A phenylalanine on one of the target's strands, touched by two more phenylalanines from the antibody, was the most distinctive residue of this site. The target was a DUF7435 domain-containing protein from Fromanvirus, possibly just one domain of it, and the binder was an antibody Fv. All the structures and binding effects here were computed, not measured.

Target sequence: MSAMSRIATTLELDWHEQEDGYYHRSGKWALVWPQVGEDLGLFFNPTRAENGWIFQRRTDLISAVDYVERIER

Starting Fv: VH: EVQLVESGGGVVQPGRSLRLSCAASGFTFSDYNMHWVRQAPGKGLEWVAVIFNSGRFKYYADSVKGRFTISRDNSKSTLYLQMNNLRAEDTAVYYCARSHHPQKWDPGSFGSGLAYWGQGTLVTVSS VL: QSVLTQPPSVSAAPGQKVTISCSGSSSITDDDAISWYQQLPGTAPKLLIYDNDERPSGIPDRFSGSKSGTSATLGITGLQTGDEADYYCGTWDDSRQAGVFGGGTKLTVL

The two are predicted to dock like this:
């Protein structure tokens, strides 16, 4: 399976799209897309609190999905 | 022609609340993260809070966490700061500021810089 | 307790060059970009430098920025009396998840 095919499958199964990015079904991860440029922001929220989002890094879709899938198994 | 105009400052007693507003014009407000920065009389700049363009992500300085709430209404191109349980050390000129670029992944936008600032509104917390 | 440390004052004569340092604490990473601001008396701050060394439109090239590791420098050449102001550096502090400014540097032009 190609990386893009696996990424598309993972996004469809484990993430849901909002107006500002992808949100992981765990409620603990968000991938926020930019208004300009191509880099995404990866955010972690271990408690699911309203103000609990912790910026992790600039990333791309493939790298972020791979990273989060590894963490979330 | 980017303009930011703060309002809502005034003199209040400790423990009271104020709500600041920042009216924005001359740009697509909903594309930008927005900030509050304050400056006590005779002192330096202190970053207070940022809110992402979507309104979903918010960050606060430790000095105001739990007392202040940043919010925005994109339909009115307006940024807000609700300040509760005010203390004497909250006395400052409060500026609203917009980032240089419409960037989402950089919550501080300090690398992109705060390119536009309002004139500021004075909050005095005095007994 | 300053995450960003600046000298409290610097001075130089008109026409000379001055540099203003901004030293980050260990909580600031090499990846955190620095911005610089000028504040003339009684006015709001003005962005001079973003992304360590970029100038916004309208800022003359006698203002320059650089960064090495966690330390940054603002350079001002051809000093003018109108450059007399307070100068601040700013960055994002990942450990606090917050923005931070340096304490400011008062530039006096003879």
């Amino acid at each position: 399976m190609s990386a893009m095919s696996r990424i598309a499958t993972t996004l469809e199964l484990d993430w849901h799209e909002q107006e500002d990015g992808y949100y992981h079904r765990s409620g603990k991860w968000a991938l926020v897309w930019p208004q300009v440029g191509e880099d995404l922001g990866l955010f972690f929220n271990p408690t699911r609190a309203e103000n609990g989002w912790i910026f992790q890094r600039r990333t791309d879709l493939i790298s972020a999905v791979d990273y989060v899938e590894r963490i979330e198994r | 022609e980017v303009q930011l105009v703060e309002s809502g400052g005034g003199v209040v007693q400790p423990g009271r609340s104020l709500r600041l507003s920042c009216a924005a014009s001359g740009f697509t407000f909903s594309d930008y993260n927005m900030h509050w920065v304050r400056q006590a009389p005779g002192k330096g700049l202190e970053w207070v809070a940022v809110i992402f363009n979507s309104g979903r992500f918010k960050y606060y300085a430790d000095s105001v966490k739990g007392r202040f709430t940043i919010s925005r209404d994109n339909s009115k191109s307006t940024l807000y700061l609700q300040m509760n349980n005010l203390r004497a050390e909250d006395t400052a000129v409060y500026y609203c500021a917009r980032s240089h670029h419409p960037q989402k992944w950089d919550p501080g936008s300090f690398g992109s810089g705060l390119a536009y600032w309002g004139q500021g509104t004075l909050v005095t917390v005095s007994s | 307790q300053s995450v960003l440390t600046q000298p409290p004052s610097v001075s130089a004569a008109p026409g000379q060059k001055v540099t203003i340092s901004c030293s980050g604490s260990s909580s600031i990473t090499d990846d955190d970009a620095i911005s610089w601001y000028q504040q003339l008396p009684g006015t709001a701050p003005k962005l001079l430098i973003y992304d360590n060394d970029e100038r916004p439109s309208g800022i003359p090239d006698r203002f320059s920025g650089s960064k090495s590791g966690t330390s940054a420098t603002l350079g001002i050449t051809g000093l003018q009396t109108g450059d007399e102001a307070d100068y601040y550096c700013g960055t994002w502090d990942d450990s606090r998840q917050a923005g931070v400014f340096g304490g400011g540097t008062k530039l006096t032009v003879l």

HC and LC mark the antibody's heavy and light chains, each numbered sequentially. Every variant was built on the best design at that point, which I'll call the parent sequence.

The first variant was HC S54→I/R56→L/F57→L, all in CDR-H2. S54 grazed target D20, R56 salt-bridged D20 and hydrogen-bonded to target Y23, and F57 lay against target V32, F43 and W53. Here's my read on it: probably a large loss in affinity. No reliable pose emerged, perhaps because a charge pair and an aromatic contact went at once.

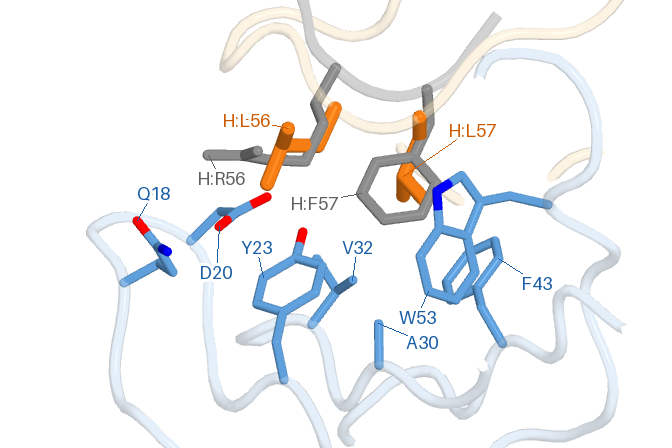
HC F57→L/R56→L near target D20, Y23, V32, F43 and W53, with old side chains gray, new ones orange and target residues blue. The close-ups each come from a single predicted structure, whose polar contacts are dashed; the discussion ignores those that don't recur across predictions.

HC R56→H/P102→S replaced the same arginine and a CDR-H3 proline resting on target Q35 and V36. Placed in the parent sequence, it shifted predicted binding very unfavorably and left the pose uncertain. Histidine is shorter than arginine and mostly neutral, so it likely served D20 poorly, while serine may have loosened the loop.

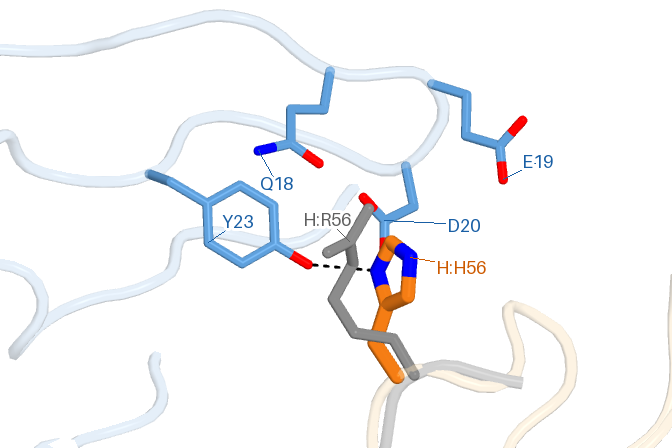
HC R56→H beside target Q18, E19, D20 and Y23.

In HC F52→M/Y59→V, the old F52 touched target F43, and Y59 packed against target W53 and hydrogen-bonded to its backbone. Binding was expected to fall far below that of the parent sequence. With no dependable pose to inspect, I could only suspect that removing both rings left this aromatic patch underfilled.

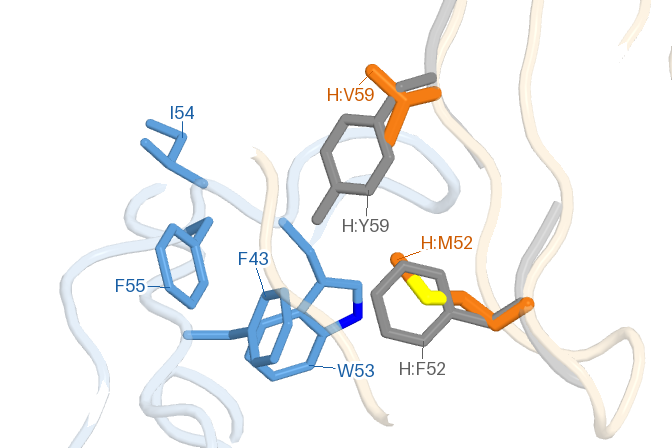
HC Y59→V/F52→M overlaid on the parent pose, with target F43, W53, I54 and F55.

HC F52→W/Q103→A with LC D94→T changed that F43 contact and two residues that only brushed the target, Q103 at V36 and D94 at F55. With these swaps introduced, modelled binding weakened sharply. The complex had no convincing arrangement; tryptophan's bulk was one possible cause among the three changes.

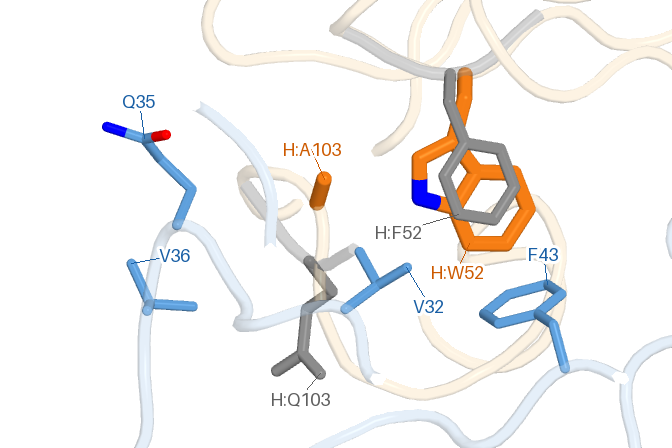
HC Q103→A/F52→W near target V32, Q35, V36 and F43.

Next came HC Y59→F/W105→T. Y59 held target W53, while W105 in CDR-H3 spread across target P34, L40, G41, F55 and R58. The predicted effect on the binder's hold: tighter, making this the new parent sequence. F59 now packed on target F43. T105 kept P34, L40 and G41, added target W33 and hydrogen-bonded to the backbone of target D39. HC Q103 also gained a bond to the W33 backbone, and HC F57 reached target A30. The smaller residue may have let CDR-H3 settle against the target's loop, though neither swap was tested alone.

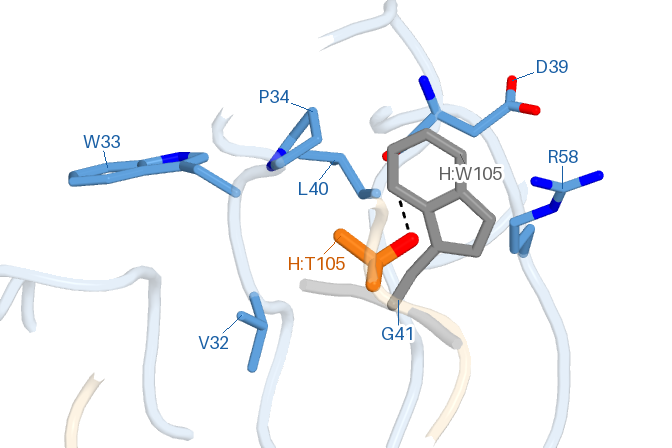
HC W105→T among target W33, P34, D39, L40, G41 and R58.

HC F52→W/F57→M/H101→Q altered the F43 contact, a ring now touching target Y23, A30, V32, F43 and W53, and a histidine skimming target V36. Set against the parent sequence, its computed binding was inferior. W52 still met F43, but M57 lost A30 and V32, and Q101 made no lasting contact. Methionine probably filled that hydrophobic surface less completely than a flat ring.

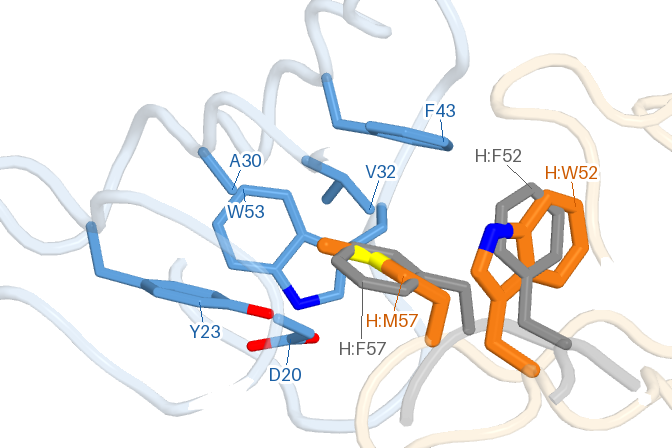
HC F57→M/F52→W with target Y23, A30, V32, F43 and W53.

HC R56→Y/P107→S took out the arginine bound to target D20 and Y23, plus a CDR-H3 proline lying on target F55. My read: probably a steep drop in affinity. No pose was trustworthy. Tyrosine cannot form a salt bridge, a shortcoming shared with the leucine tried there, but losing the proline could also have mattered.

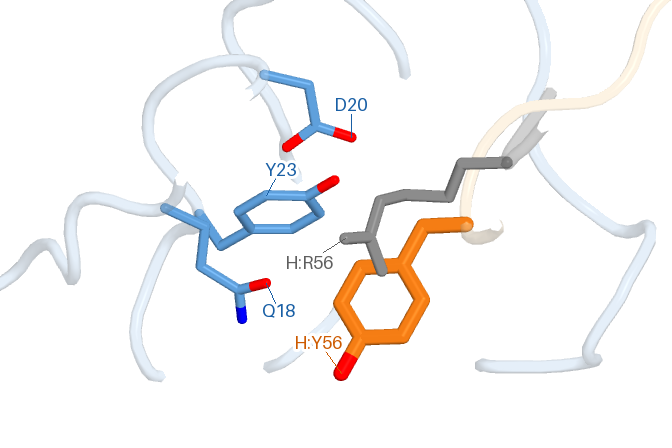
HC R56→Y near target Q18, D20 and Y23.

HC F59→Y/P107→S with LC D94→K changed the residues on target F43 and F55, along with the aspartate at the edge of F55. In the parent sequence, these swaps moved predicted binding strongly the wrong way, with no well-defined complex. Tyrosine at HC 59 had been workable at the start, so I leaned toward blaming P107→S, which this variant shared with the previous one.

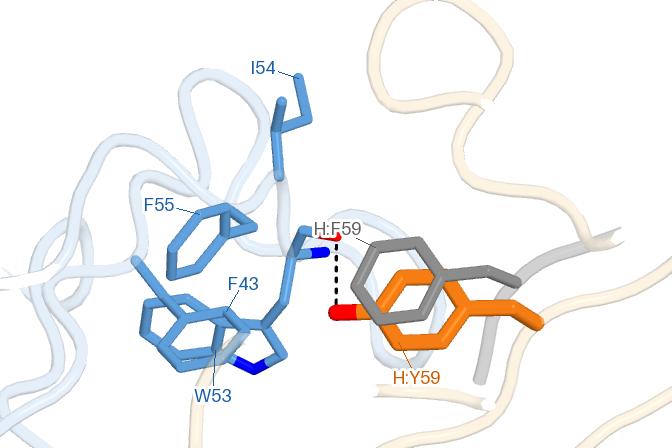
HC F59→Y beside target F43, W53, I54 and F55.

HC F52→Y/F57→Y/D106→N added hydroxyls to the two rings around target F43 and neutralized a CDR-H3 aspartate touching target F55 and R58. Binding was expected to decrease greatly, and the pose could not be pinned down. Burying hydroxyls in a hydrophobic patch can be costly, and any attraction between D106 and R58 would have been lost too.

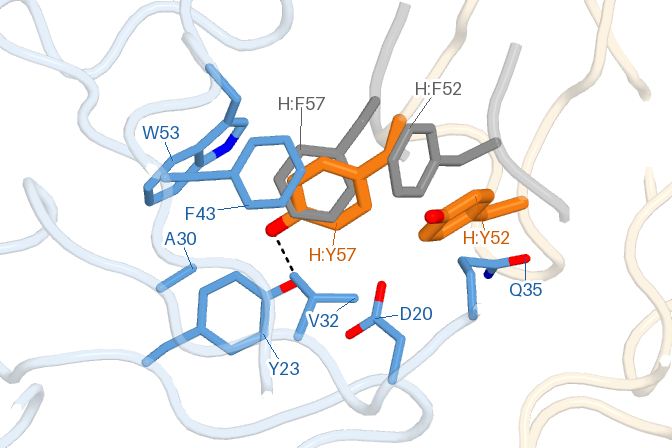
HC F57→Y/F52→Y near target Y23, A30, V32, F43 and W53.

HC H101→P/T105→K swapped the histidine grazing target V36 and the threonine nestled against target W33, P34, D39, L40 and G41. With both introduced, predicted binding became much weaker, and no credible pose remained. Lysine may have put a charge on a largely nonpolar surface, or proline may have bent the loop.

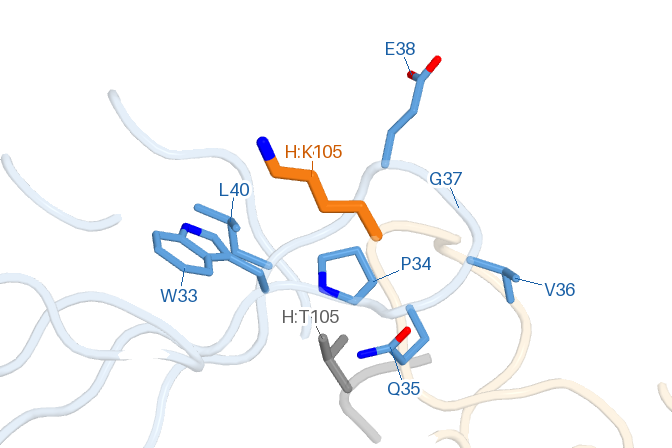
HC T105→K overlaid on the parent pose, with target W33, P34, Q35, V36 and L40.

HC Q103→S/T105→W/D106→S reworked CDR-H3. Q103 bonded to the backbone of target W33, Q35 and V36, T105 sat alongside it, and D106 touched target F55 and R58. The modelled hold: far looser. The pose shifted, none of the three new residues kept a steady contact, and HC F52 left target F43. Since tryptophan had fitted at HC 105 originally, the serines seemed likelier causes; serine probably could not match glutamine's reach to W33.

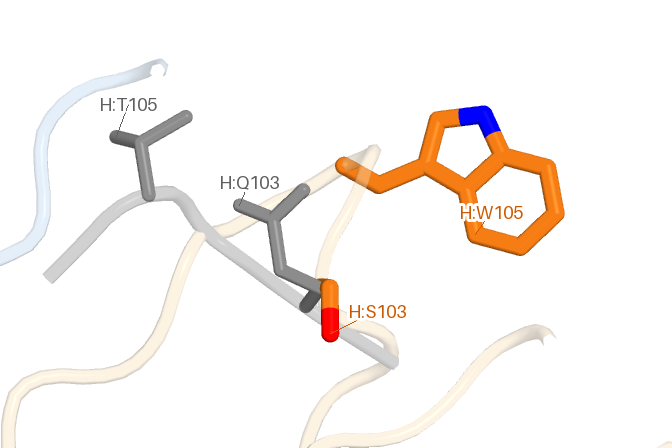
HC T105→W/Q103→S, with the old binder laid onto the new pose and no target residue near enough to draw.

HC D31→Y/F52→M with LC D94→K replaced the ring on target F43 and two aspartates that by then scarcely reached the target, at Q35 and F55 respectively. Compared with the parent sequence, its predicted binding was superior, and all three swaps were carried forward. Y31 in CDR-H1 packed on Q35, M52 kept F43, and K94 in CDR-L3 hydrogen-bonded to the backbone of target Q56. HC P107 gained F43, although HC T105 lost its D39 bond. Turning two marginal positions into real contacts plausibly helped. M52 and K94 had each appeared in a much poorer variant, so their companions evidently mattered.

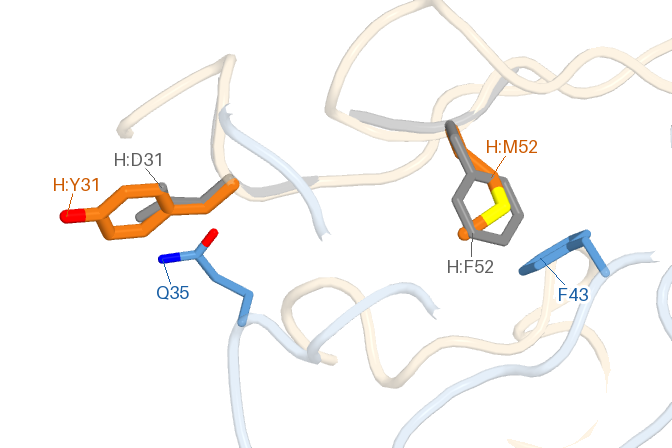
HC F52→M/D31→Y with target Q35 and F43.

HC Y31→H/D106→G changed the tyrosine on target Q35 and the aspartate on target F55. My read here: probably no real difference in affinity, so the parent sequence stayed. H31 still packed on Q35, while G106 only skimmed target F43 and F55. HC T105 traded target W33 and P34 for D39 and R58. Apparently either ring could serve at HC 31, and the aspartate was dispensable in this setting.

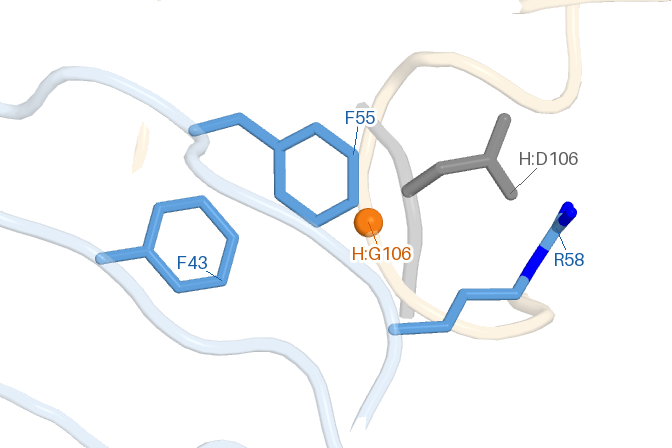
HC D106→G near target F43, F55 and R58.

HC M52→I/F57→G with LC Q97→R altered both residues flanking target F43, plus a CDR-L3 glutamine that packed on target I54 and F55 and bonded to the F55 backbone. Placed in the parent sequence, the set shifted computed binding heavily for the worse. No pose held up. Glycine would leave F57's whole hydrophobic footprint empty, which seemed the simplest explanation.

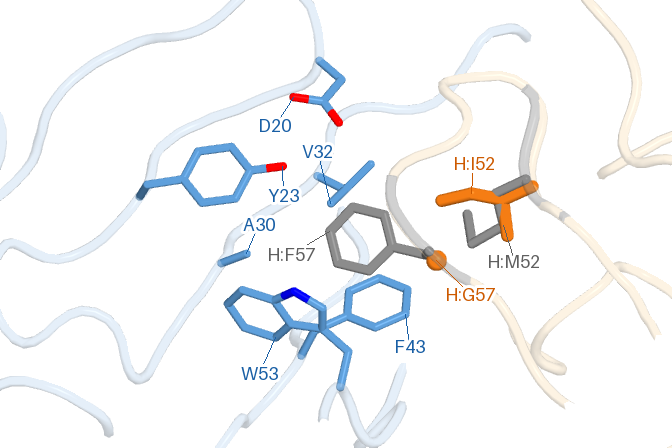
HC F57→G/M52→I overlaid on the parent pose, with target Y23, A30, V32, F43 and W53.

HC Q103→S with LC Q97→F removed two glutamines whose side chains bonded to the target's backbone, at W33 and F55 respectively. Binding was expected to drop a long way, and the pose was unresolved. Serine is short and phenylalanine's side chain cannot make a conventional hydrogen bond, so both anchors were probably lost.

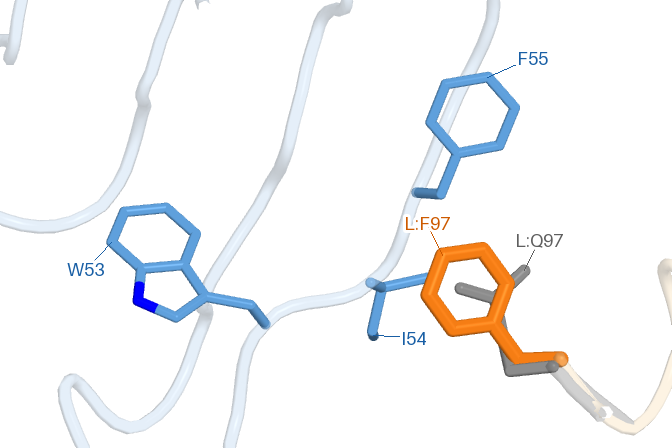
LC Q97→F overlaid on the parent pose, with target W53, I54 and F55.

HC S54→I/F57→Y changed a serine now hydrogen-bonded to target D20 and the ring in the hydrophobic patch. With these introduced, predicted binding weakened. I54 packed on target E19 and D20 without the bond. Y57 hydrogen-bonded to target Y23 and kept V32, F43 and W53, but lost A30. HC R56 also lost a salt bridge to E19, and HC P107 left F43. A greasy side chain beside two acids looked like a poor trade.

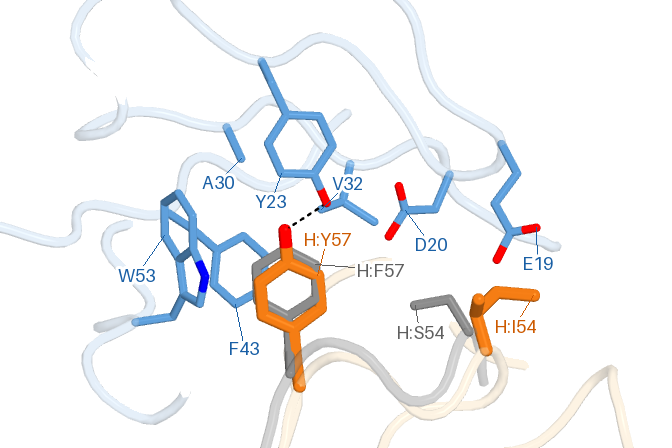
HC F57→Y/S54→I near target E19, D20, Y23, V32, F43 and W53.

HC S99→P/T105→W replaced a CDR-H3 serine with no steady target contact and the threonine on target W33, P34, L40 and G41. The expected hold: tighter, and this became the parent sequence. P99 stayed off the target, while W105 covered target D39, L40, F55 and R58. HC Q103 gained packing on P34 and a further bond to the Q35 backbone, though HC K104 lost its backbone bond to R58. Proline may have stiffened the loop in a shape that suited tryptophan. Since the opposite swap at HC 105 had also been part of a gain, the preference there probably depended on context.

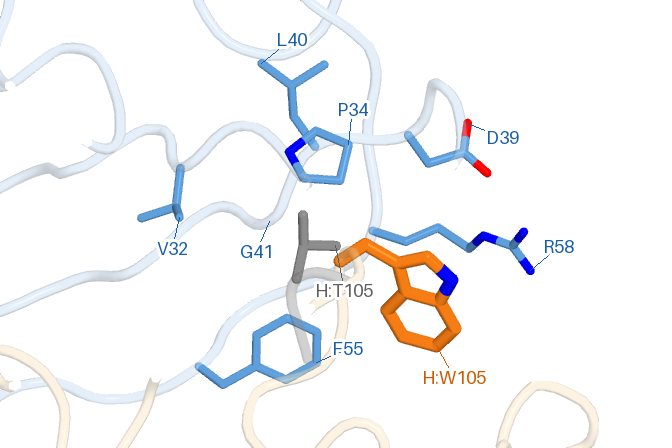
HC T105→W among target P34, D39, L40, G41, F55 and R58.

HC F57→G/F59→I removed the ring spanning target Y23, A30, V32, F43 and W53 and its neighbor on F43. Against the parent sequence, modelled binding was far inferior. There was no reliable pose, consistent with stripping most of the cover from the aromatic patch.

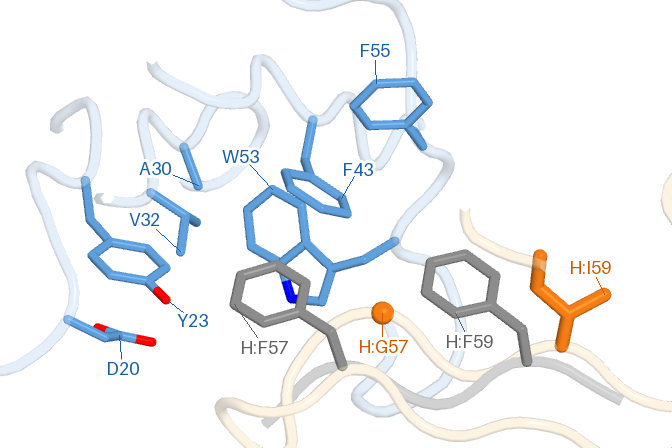
HC F57→G/F59→I with target Y23, A30, V32, F43, W53 and F55.

The best design overall therefore carried HC D31→Y/F52→M/Y59→F/S99→P and LC D94→K, with HC W105 back as it began. It was predicted to bind far better than the starting Fv, through a confidently modelled interface.

Final Fv: VH: EVQLVESGGGVVQPGRSLRLSCAASGFTFSYYNMHWVRQAPGKGLEWVAVIMNSGRFKFYADSVKGRFTISRDNSKSTLYLQMNNLRAEDTAVYYCARPHHPQKWDPGSFGSGLAYWGQGTLVTVSS VL: QSVLTQPPSVSAAPGQKVTISCSGSSSITDDDAISWYQQLPGTAPKLLIYDNDERPSGIPDRFSGSKSGTSATLGITGLQTGDEADYYCGTWDKSRQAGVFGGGTKLTVL

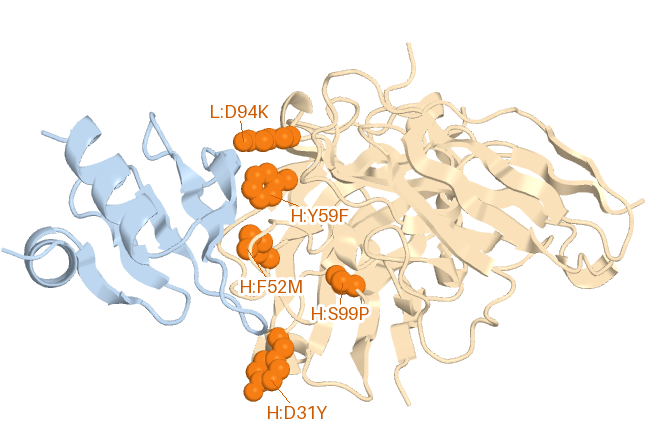
The whole final complex, with the target pale blue, the binder pale orange and side chains that differ from the start as orange spheres.

For this target, the predictions favored hydrophobic cover around target F43: phenylalanine at HC 57, reaching Y23, A30, V32 and W53 as well, supported by phenylalanine at HC 59 and methionine or phenylalanine at HC 52. Target D20 was best met by HC R56 and the small, polar HC S54. Glutamines at HC 103 and LC 97 anchored the binder to the target's backbone, joined by LC K94 at Q56. A ring at HC 31 suited target Q35, and HC 105 took tryptophan or threonine against target L40, depending on the surrounding design.

The predictions disfavored variants that replaced HC F57, HC R56 or either glutamine, or swapped HC P102 or P107 for serine. The same went for small branched residues at HC 59, larger rings at HC 52 and lysine at HC 105. Every variant combined swaps, so these preferences were patterns across designs, with no single residue's contribution isolated.